# Designing an antibody Fv against a ferredoxin

The target is a ferredoxin from the FCB group: MVVSGLTVQIDRSKCAGFKDCLGIAPGILDLGDDGIVRVIETEGVDREAFLEACSVCPVDVFVVLDEKGRQLIPR

The starting antibody Fv is: VH: QVQLQQSGAELVKPGASVKLSCKASGYTFSYGFIYWVKQRPGQGLEWIGEILTGNGKTNFNEKFKSKATLTVDKSSSTAYMQLSSLTSEDSAVYYCTRLSYSDYWGQGTLVTVSA VL: DIQMTQSPASLSVSVGETVTITCRASENINNFLAWYQQKQGKSPQLLVYAASKLADGVPSRFSGSGSGTQYSLKINSLQSEDFGSYYCQHYSGYSSTFGGGTKLEIK

Co-folded model of the target and the binder:
């Protein structure tokens, strides 16, 4: 999926439910009905806040690529 | 070396309120939730509720929704739980904890409600 | 509200034996289940998260399994330090419930 020009991949099988990411980017990430993180906003998103929220996951649920396909998260 | 350091034991009278603290160190406090847990003597664990420390959002066990108020002070990396209208049923050890891949529990705070 | 039914309530066993403790959730909790050990007079300690993943520093004789509504903690080759109380906890979504606990005693 695409969030403010970033390609975002969520490995749902890795999510341990710790919710570390949720407090950093309120209004961008939330839990789905199954308790797994999902993106709830894709437009007008602060890219730096979003990248920080994705980077803090201790089990690397997120893979984020820039517009040229370079991997930003995990580093 | 994540630590959750809780405030000291409290002896309080019925009908009063008490505010317990949980000071965090060793990680970025704004990440994730702090959970609060009750354990009466010789009994099991009860989940009271949680607070998302980055924005203060709370979720509660319905049993405790009118009993407990959860807050945070980000500048001191401290979570708080206030218990109101205390009765003898509130006498317990109260823990703060953070669920992660490591063990992060406070040492517990004993609250004794006695006339 | 999701209820957690933990069994057995107590168990008397000898060092070297293998133990299984179970938890049943009243609805699907999507593997968001933790197991804790609590020694008398101490804070609980995390053993397992996400149903099957060992917390840091937990010996490999502990293992978690299950999915959906049925979950188990297994302790192979019990050691003397393993006696105490055990609790499961679901943490699915924005709510949580502990199981009633299992007291593991030396026979």
């Amino acid at each position: 999926m695409v969030v403010s020009g970033l390609t975002v991949q969520i490995d749902r099988s890795k999510c341990a439910g710790f919710k570390d990411c949720l407090g950093i980017a309120p209004g961008i990430l939330d839990l789905g009905d199954d308790g797994i993180v999902r993106v709830i906003e894709t437009e007008g998103v602060d890219r730096e806040a979003f990248l920080e929220a994705c980077s803090v996951c201790p089990v690397d649920v997120f893979v984020v690529l820039d517009e040229k396909g370079r991997q930003l998260i995990p580093r | 070396q994540v630590q959750l350091q809780q405030s000291g034991a409290e002896l309080v009278k019925p009908g009063a309120s008490v505010k317990l603290s949980c000071k965090a160190s060793g990680y970025t406090f704004s990440y994730g939730f702090i959970y609060w847990v009750k354990q009466r003597p010789g009994q099991g664990l009860e989940w009271i509720g949680e607070i998302l420390t980055g924005n203060g959002k709370t979720n509660f066990n319905e049993k405790f929704k009118s009993k407990a108020t959860l807050t945070v002070d980000k500048s001191s990396s401290t979570a708080y739980m206030q218990l109101s209208s205390l009765t003898s049923e509130d006498s317990a050890v109260y823990y703060c904890t953070r669920l992660s891949y490591s063990d992060y529990w406070g040492q517990g705070t004993l609250v004794t409600v006695s006339a | 509200d999701i209820q957690m039914t933990q069994s057995p309530a107590s168990l008397s066993v000898s060092v070297g034996e293998t133990v299984t403790i179970t938890c049943r959730a009243s609805e699907n909790i999507n593997n968001f289940l933790a197991w804790y050990q609590q020694k008398q007079g101490k804070s609980p300690q995390l053993l397992v998260y996400a149903a099957s993943k060992l917390a840091d520093g937990v010996p490999s004789r502990f293992s978690g399994s299950g999915s959906g509504t049925q979950y188990s903690l297994k302790i192979n080759s019990l050691q003397s330090e393993d006696f105490g109380s055990y609790y499961c906890q679901h943490y699915s979504g924005y709510s949580s419930t502990f199981g009633g606990g299992t007291k593991l005693e030396i026979k």

The site centres on the target loop from Ala16 to Lys19, with helical Asp20, Leu22, Gly23 and Ile24, the Asp30 to Ile36 stretch, and Pro58 nearby. Target residues have no prefix, while H: and L: mark the binder's heavy and light chains, each numbered sequentially. All structures and outcomes here are computed and would need experiments to confirm them.

## 1. Acid, ring and leucine

H:Leu52 rests on Leu22 and Gly23, H:Tyr101 on Phe18 and Pro58, and L:Phe32 on Ala16, Gly17, Gly35 and Ile36. What follows from H:Leu52 to Glu, H:Tyr101 to Phe and L:Phe32 to Leu?

The design ranks lower than the start, with no reliable placement. Putting charge against a nonpolar patch may be costly, though any of these mutations could be responsible.

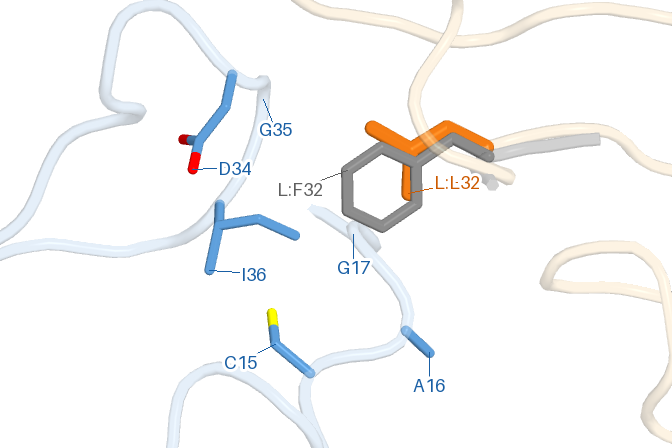
L:Phe32 to Leu near Ala16, Gly17 and Gly35, with the old side chain gray, the new one orange and target residues blue. Only one of the repeated predictions is pictured each time, with dashes for its possible hydrogen bonds; the discussion ignores those that don't recur across predictions.

## 2. Near Phe18 and Lys19

H:Tyr35 grazes Lys19, and H:Leu99 packs against Phe18. How do H:Tyr35 to Phe and H:Leu99 to Glu fare?

They rank lower, and the pose is uncertain. Glutamate probably suits neither the Phe18 ring nor nearby Asp20, and the lost hydroxyl may also matter.

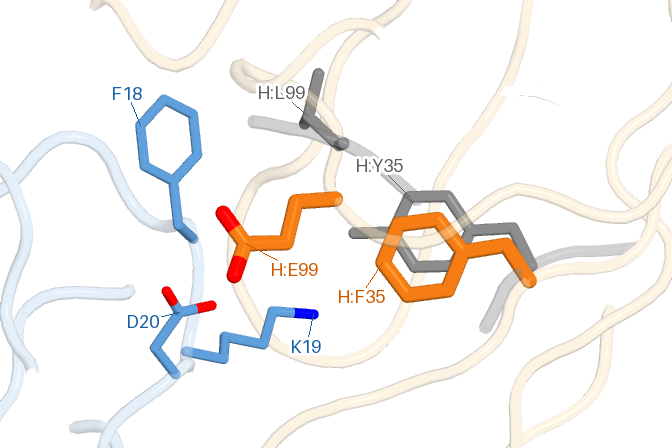
H:Leu99 to Glu and H:Tyr35 to Phe, overlaid on the earlier pose beside Phe18, Lys19 and Asp20.

## 3. Hydroxyl and branched chains

H:Phe33 leans on Lys19, L:Phe32 covers Ala16, Gly17, Gly35 and Ile36, and L:Ser92 has no steady contact. What about H:Phe33 to Tyr, L:Phe32 to Ile and L:Ser92 to Leu?

This design ranks far higher and becomes the running best. H:Tyr33 stays on Lys19, L:Ile32 only brushes the old ring's partners, and L:Leu92 grazes Asp33 to Gly35. H:Tyr101 gains packing and a backbone hydrogen bond at Ala16, and L:Tyr91 reaches Phe18, while L:Asn30 stops packing on Asp34. Less bulk at L:32 may let the loop settle closer, but no mutation is isolated.

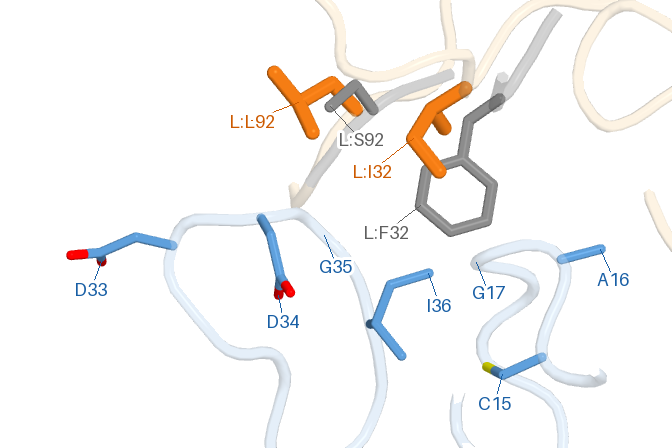
L:Phe32 to Ile and L:Ser92 to Leu beside Ala16, Gly17 and Asp33 to Ile36.

## 4. Positive charges

H:Ser100 hydrogen-bonds to Asp20, and framework L:Tyr49 lies against Ala16 and Phe18. Where do H:Ser100 to Lys and L:Tyr49 to Arg lead?

The ranking falls far lower, without a dependable pose. Although lysine could pair with aspartate, these long charged chains may fit poorly where a small hydroxyl and a flat ring sat.

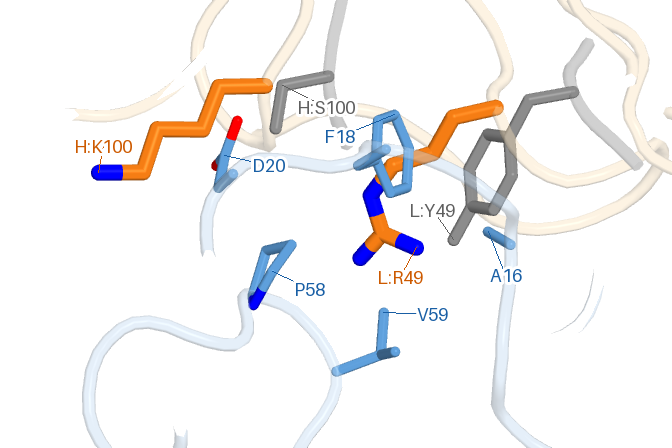
L:Tyr49 to Arg and H:Ser100 to Lys near Ala16, Phe18 and Asp20.

## 5. Light-chain loops

L:Ala50 touches Ala16. L:Tyr94 packs against Lys19, Leu22 and Leu31 and hydrogen-bonds to Asp30. How do L:Ala50 to Leu and L:Tyr94 to Asp compare?

They rank lower. L:Leu50 keeps Ala16, but L:Asp94 merely skims Lys19. Losing the ring's packing and bringing an acid toward Asp30 are the likely costs.

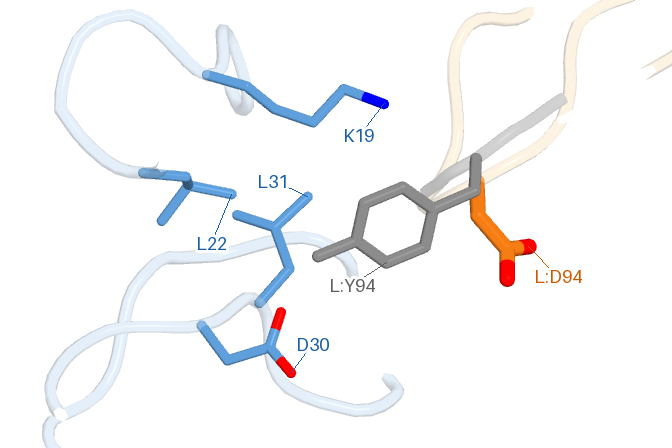
L:Tyr94 to Asp among Lys19, Leu22, Asp30 and Leu31.

## 6. Polar substitutions

H:Leu52 sits on Gly23, L:Ile32 brushes the loops around Gly17 and Gly35, and L:Tyr94 reaches Lys19, Leu22, Asp30 and Leu31. What comes of H:Leu52 to Tyr, L:Ile32 to Asn and L:Tyr94 to Thr?

The variant ranks far lower and cannot be placed with confidence. Threonine keeps a hydroxyl but probably lacks tyrosine's reach, and the other mutations may contribute.

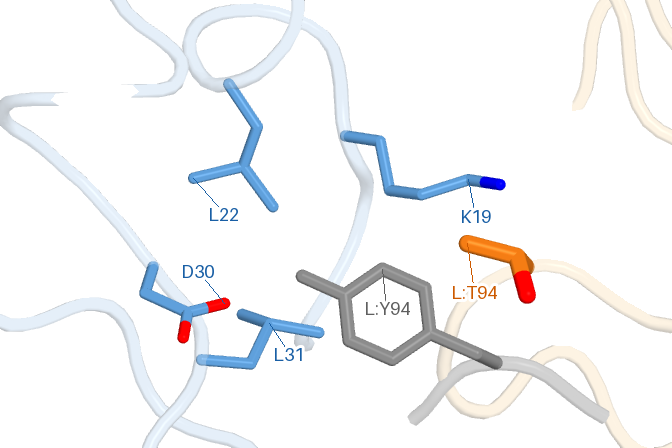
L:Tyr94 to Thr beside Lys19, Leu22, Asp30 and Leu31.

## 7. Glycine and serine

H:Gly32 shares a backbone hydrogen bond with Asp20, while L:Ser96 has no stable partner on the target. What happens with H:Gly32 to Ser and L:Ser96 to Val?

The pair ranks higher and is carried forward. Neither new residue steadily touches the target. H:Tyr35 gains a hydrogen bond to Lys19, but H:Tyr31 loses Glu52 and Val56, and H:Leu99 loosens from Phe18. These contacts do not clearly explain the gain, which may reflect loop shape.

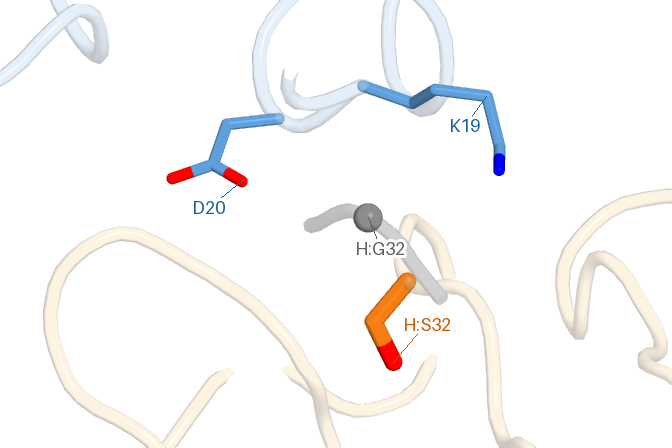
H:Gly32 to Ser near Lys19 and Asp20.

## 8. Larger rings

H:Glu50 forms a salt bridge with Lys19, and H:Leu52 meets Gly23 and Pro26. H:Tyr101 bonds to Ala16's backbone and packs against Ala16, Phe18, Pro58 and Val59. How do H:Glu50 to Tyr, H:Leu52 to Trp and H:Tyr101 to Trp fare?

They rank far lower, leaving no trustworthy pose. Lys19 loses its charged partner, and the tryptophans may crowd the surface.

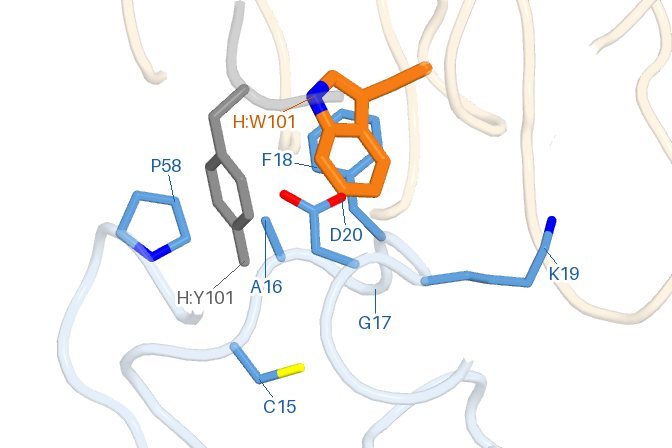
H:Tyr101 to Trp, overlaid on the earlier pose near Ala16, Phe18 and Pro58.

## 9. Valine and methionine

H:Tyr31 packs against Gly23 and Ile24, and L:Gly93 lightly touches Lys19 and Leu31. What is the effect of H:Tyr31 to Val and L:Gly93 to Met?

The design ranks lower. H:Val31 keeps only Ile24, while L:Met93 spreads over Leu31, Gly32 and Asp33. The added packing may not repay the loss of a ring or of glycine's backbone freedom.

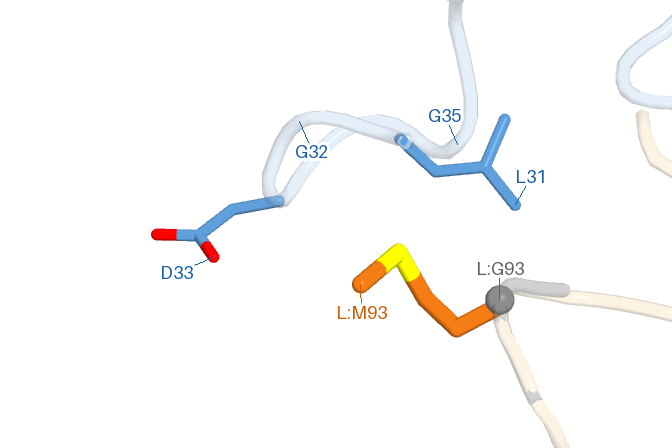
L:Gly93 to Met beside Leu31, Gly32 and Asp33.

## 10. Amide, acid and ring

H:Leu99 grazes Phe18, L:Tyr49 covers Ala16 and Phe18, and L:Gly93 skims Lys19 and Leu31. What follows from H:Leu99 to Asn, L:Tyr49 to Glu and L:Gly93 to Phe?

Far lower is the answer, with the placement unresolved. Polar groups probably suit Phe18 poorly, and L:93 may lack room for a ring.

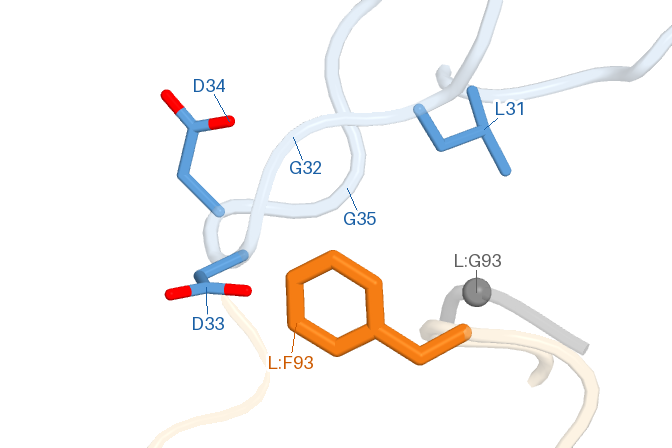
L:Gly93 to Phe, overlaid on the earlier pose along Leu31 to Gly35.

## 11. Changing tyrosines

H:Tyr31 rests on Gly23 and Ile24. L:Tyr91 hydrogen-bonds to Ala16's backbone and packs against Gly17 and Phe18. How do H:Tyr31 to His and L:Tyr91 to Thr rank?

They come out far lower, and no pose is convincing. Histidine retains a ring, whereas threonine is probably too short to do both of L:Tyr91's jobs.

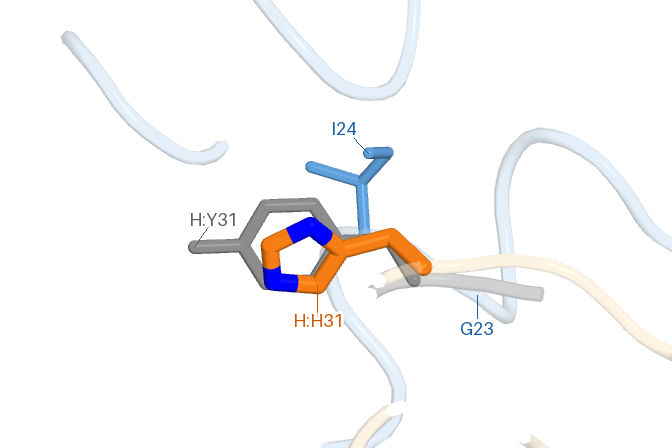
H:Tyr31 to His next to Gly23 and Ile24.

## 12. Opposite charges

H:Leu99 and L:Tyr91 both touch Phe18, and the tyrosine also meets Ala16 and Gly17. What do H:Leu99 to Lys and L:Tyr91 to Glu bring?

The result ranks far lower, again without reliable docking. Burying charges beside Phe18 is probably costly, and glutamate cannot normally donate the hydrogen bond tyrosine can.

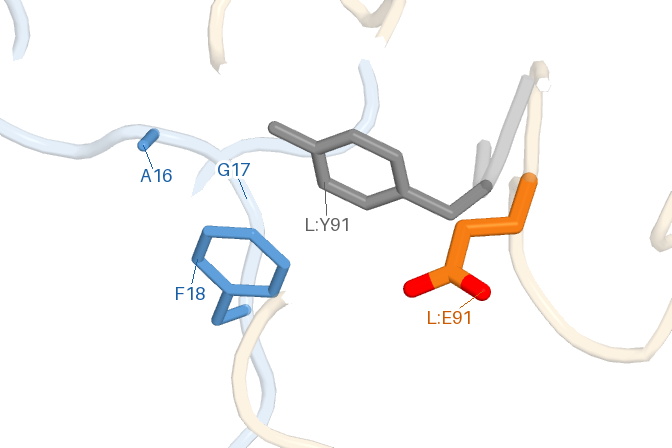
L:Tyr91 to Glu, overlaid on the earlier pose by Ala16, Gly17 and Phe18.

## 13. Neighbours in CDR-L3

L:Tyr91 holds Ala16 through Phe18, and L:Leu92 brushes Asp33, Asp34 and Gly35. What about L:Tyr91 to Phe with L:Leu92 to Arg?

Together they rank far lower, with an uncertain pose. Phenylalanine keeps the ring, so the missing hydroxyl may matter, although arginine could also fit badly despite the nearby acids.

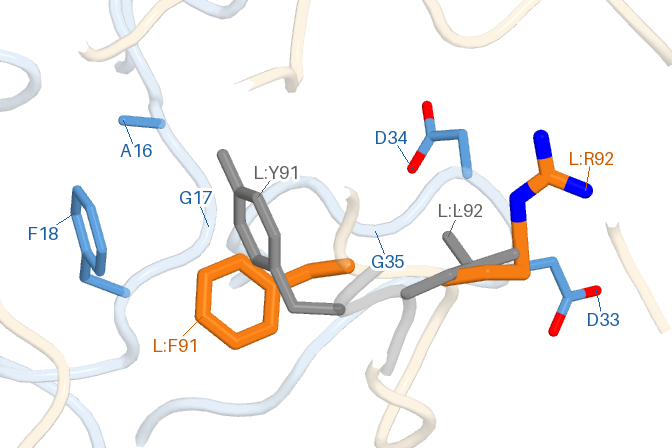
L:Tyr91 to Phe and L:Leu92 to Arg near Ala16 to Phe18 and Asp33 to Gly35.

## 14. Histidine and alanine

H:Tyr31 contacts Gly23 and Ile24, while H:Thr53 has no lasting contact. Where do H:Tyr31 to His and H:Thr53 to Ala land?

They rank higher and become the running best. H:His31 keeps Ile24, H:Ala53 stays clear of the target, and H:Tyr101 loses its hydrogen bond to Ala16. The contacts leave the gain unexplained. Since histidine is tolerated here, L:Tyr91 to Thr is the likelier culprit in step 11.

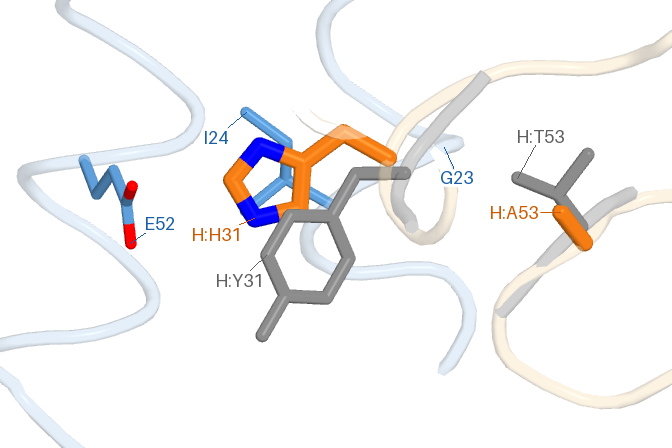
H:Tyr31 to His and H:Thr53 to Ala near Gly23, Ile24 and Glu52.

## 15. Around Leu22

H:Tyr33 and L:Tyr94 both pack against Lys19 and Leu22, the latter also bonding to Asp30, and H:Asn55 grazes Pro26. How do H:Tyr33 to Phe, H:Asn55 to His and L:Tyr94 to Arg fare?

The variant ranks far lower and finds no settled pose. Arginine could pair with Asp30 but may repel Lys19, and reversing step 3's H:33 mutation may add to the loss.

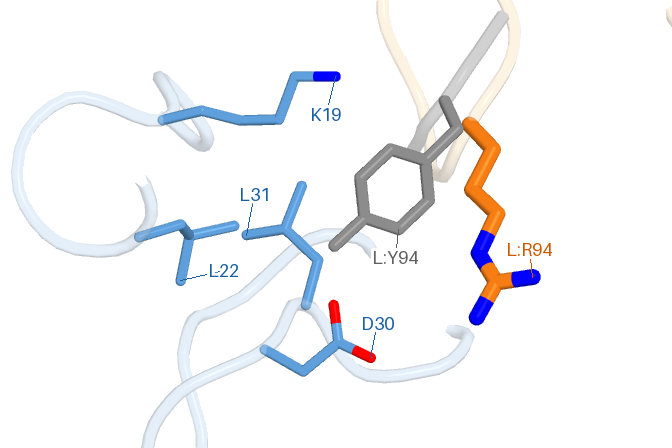
L:Tyr94 to Arg among Lys19, Leu22, Asp30 and Leu31.

## 16. Around Ala16

L:Ile32 brushes Ala16, Gly17 and Asp34 to Ile36, L:Tyr49 covers Ala16 and Phe18, and L:Ala50 touches Ala16. What results from L:Ile32 to Tyr, L:Tyr49 to Asn and L:Ala50 to Ser?

This design ranks far lower. L:Tyr32 bonds to Cys15's backbone and packs against Ala16, Gly17 and Gly35, L:Asn49 keeps only Phe18, and L:Ser50 skims Ala16 and Phe18. L:Tyr94 gains Leu31, but L:Tyr91 loses its Ala16 bond and H:Tyr101 leaves Ala16 and Val59. The new ring may displace the loop while the smaller L:49 uncovers it.

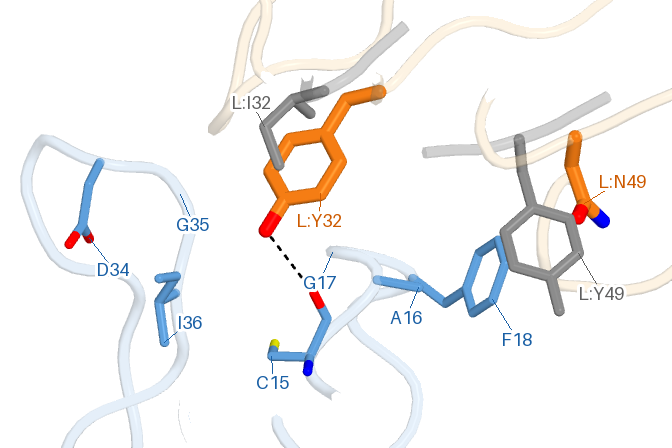
L:Ile32 to Tyr and L:Tyr49 to Asn beside Cys15 to Phe18 and Gly35.

## What this target wants

The best design comes from step 14, combines the mutations of steps 3, 7 and 14, and ranks far higher than the start: VH: QVQLQQSGAELVKPGASVKLSCKASGYTFSHSYIYWVKQRPGQGLEWIGEILAGNGKTNFNEKFKSKATLTVDKSSSTAYMQLSSLTSEDSAVYYCTRLSYSDYWGQGTLVTVSA VL: DIQMTQSPASLSVSVGETVTITCRASENINNILAWYQQKQGKSPQLLVYAASKLADGVPSRFSGSGSGTQYSLKINSLQSEDFGSYYCQHYLGYSVTFGGGTKLEIK

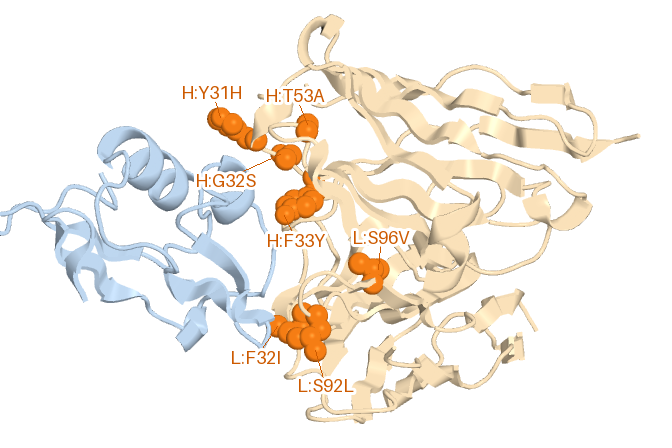
The final complex, with the target pale blue, the binder pale orange and side chains that differ from the start as orange spheres.

The predictions favor tyrosines at H:101, L:49 and L:91 around Ala16 and Phe18, with L:Tyr91 bonding to the backbone and small L:Ala50 alongside. Lys19 is served by the H:Glu50 salt bridge, the H:Tyr35 hydrogen bond and the rings of H:Tyr33 and L:Tyr94, the last also bonding to Asp30. H:Ser100 bonds to Asp20 and L:Asn30 to Asp34's backbone, while H:Leu52 and H:His31 cover Gly23, Pro26 and Ile24.

They also favor isoleucine at L:32, glycine at L:93 and leucine at H:99, and they disfavor charges beside Phe18, rings at H:52 and replacing L:Tyr91 or L:Tyr94. Because every step combines mutations, these single-position preferences remain inferences.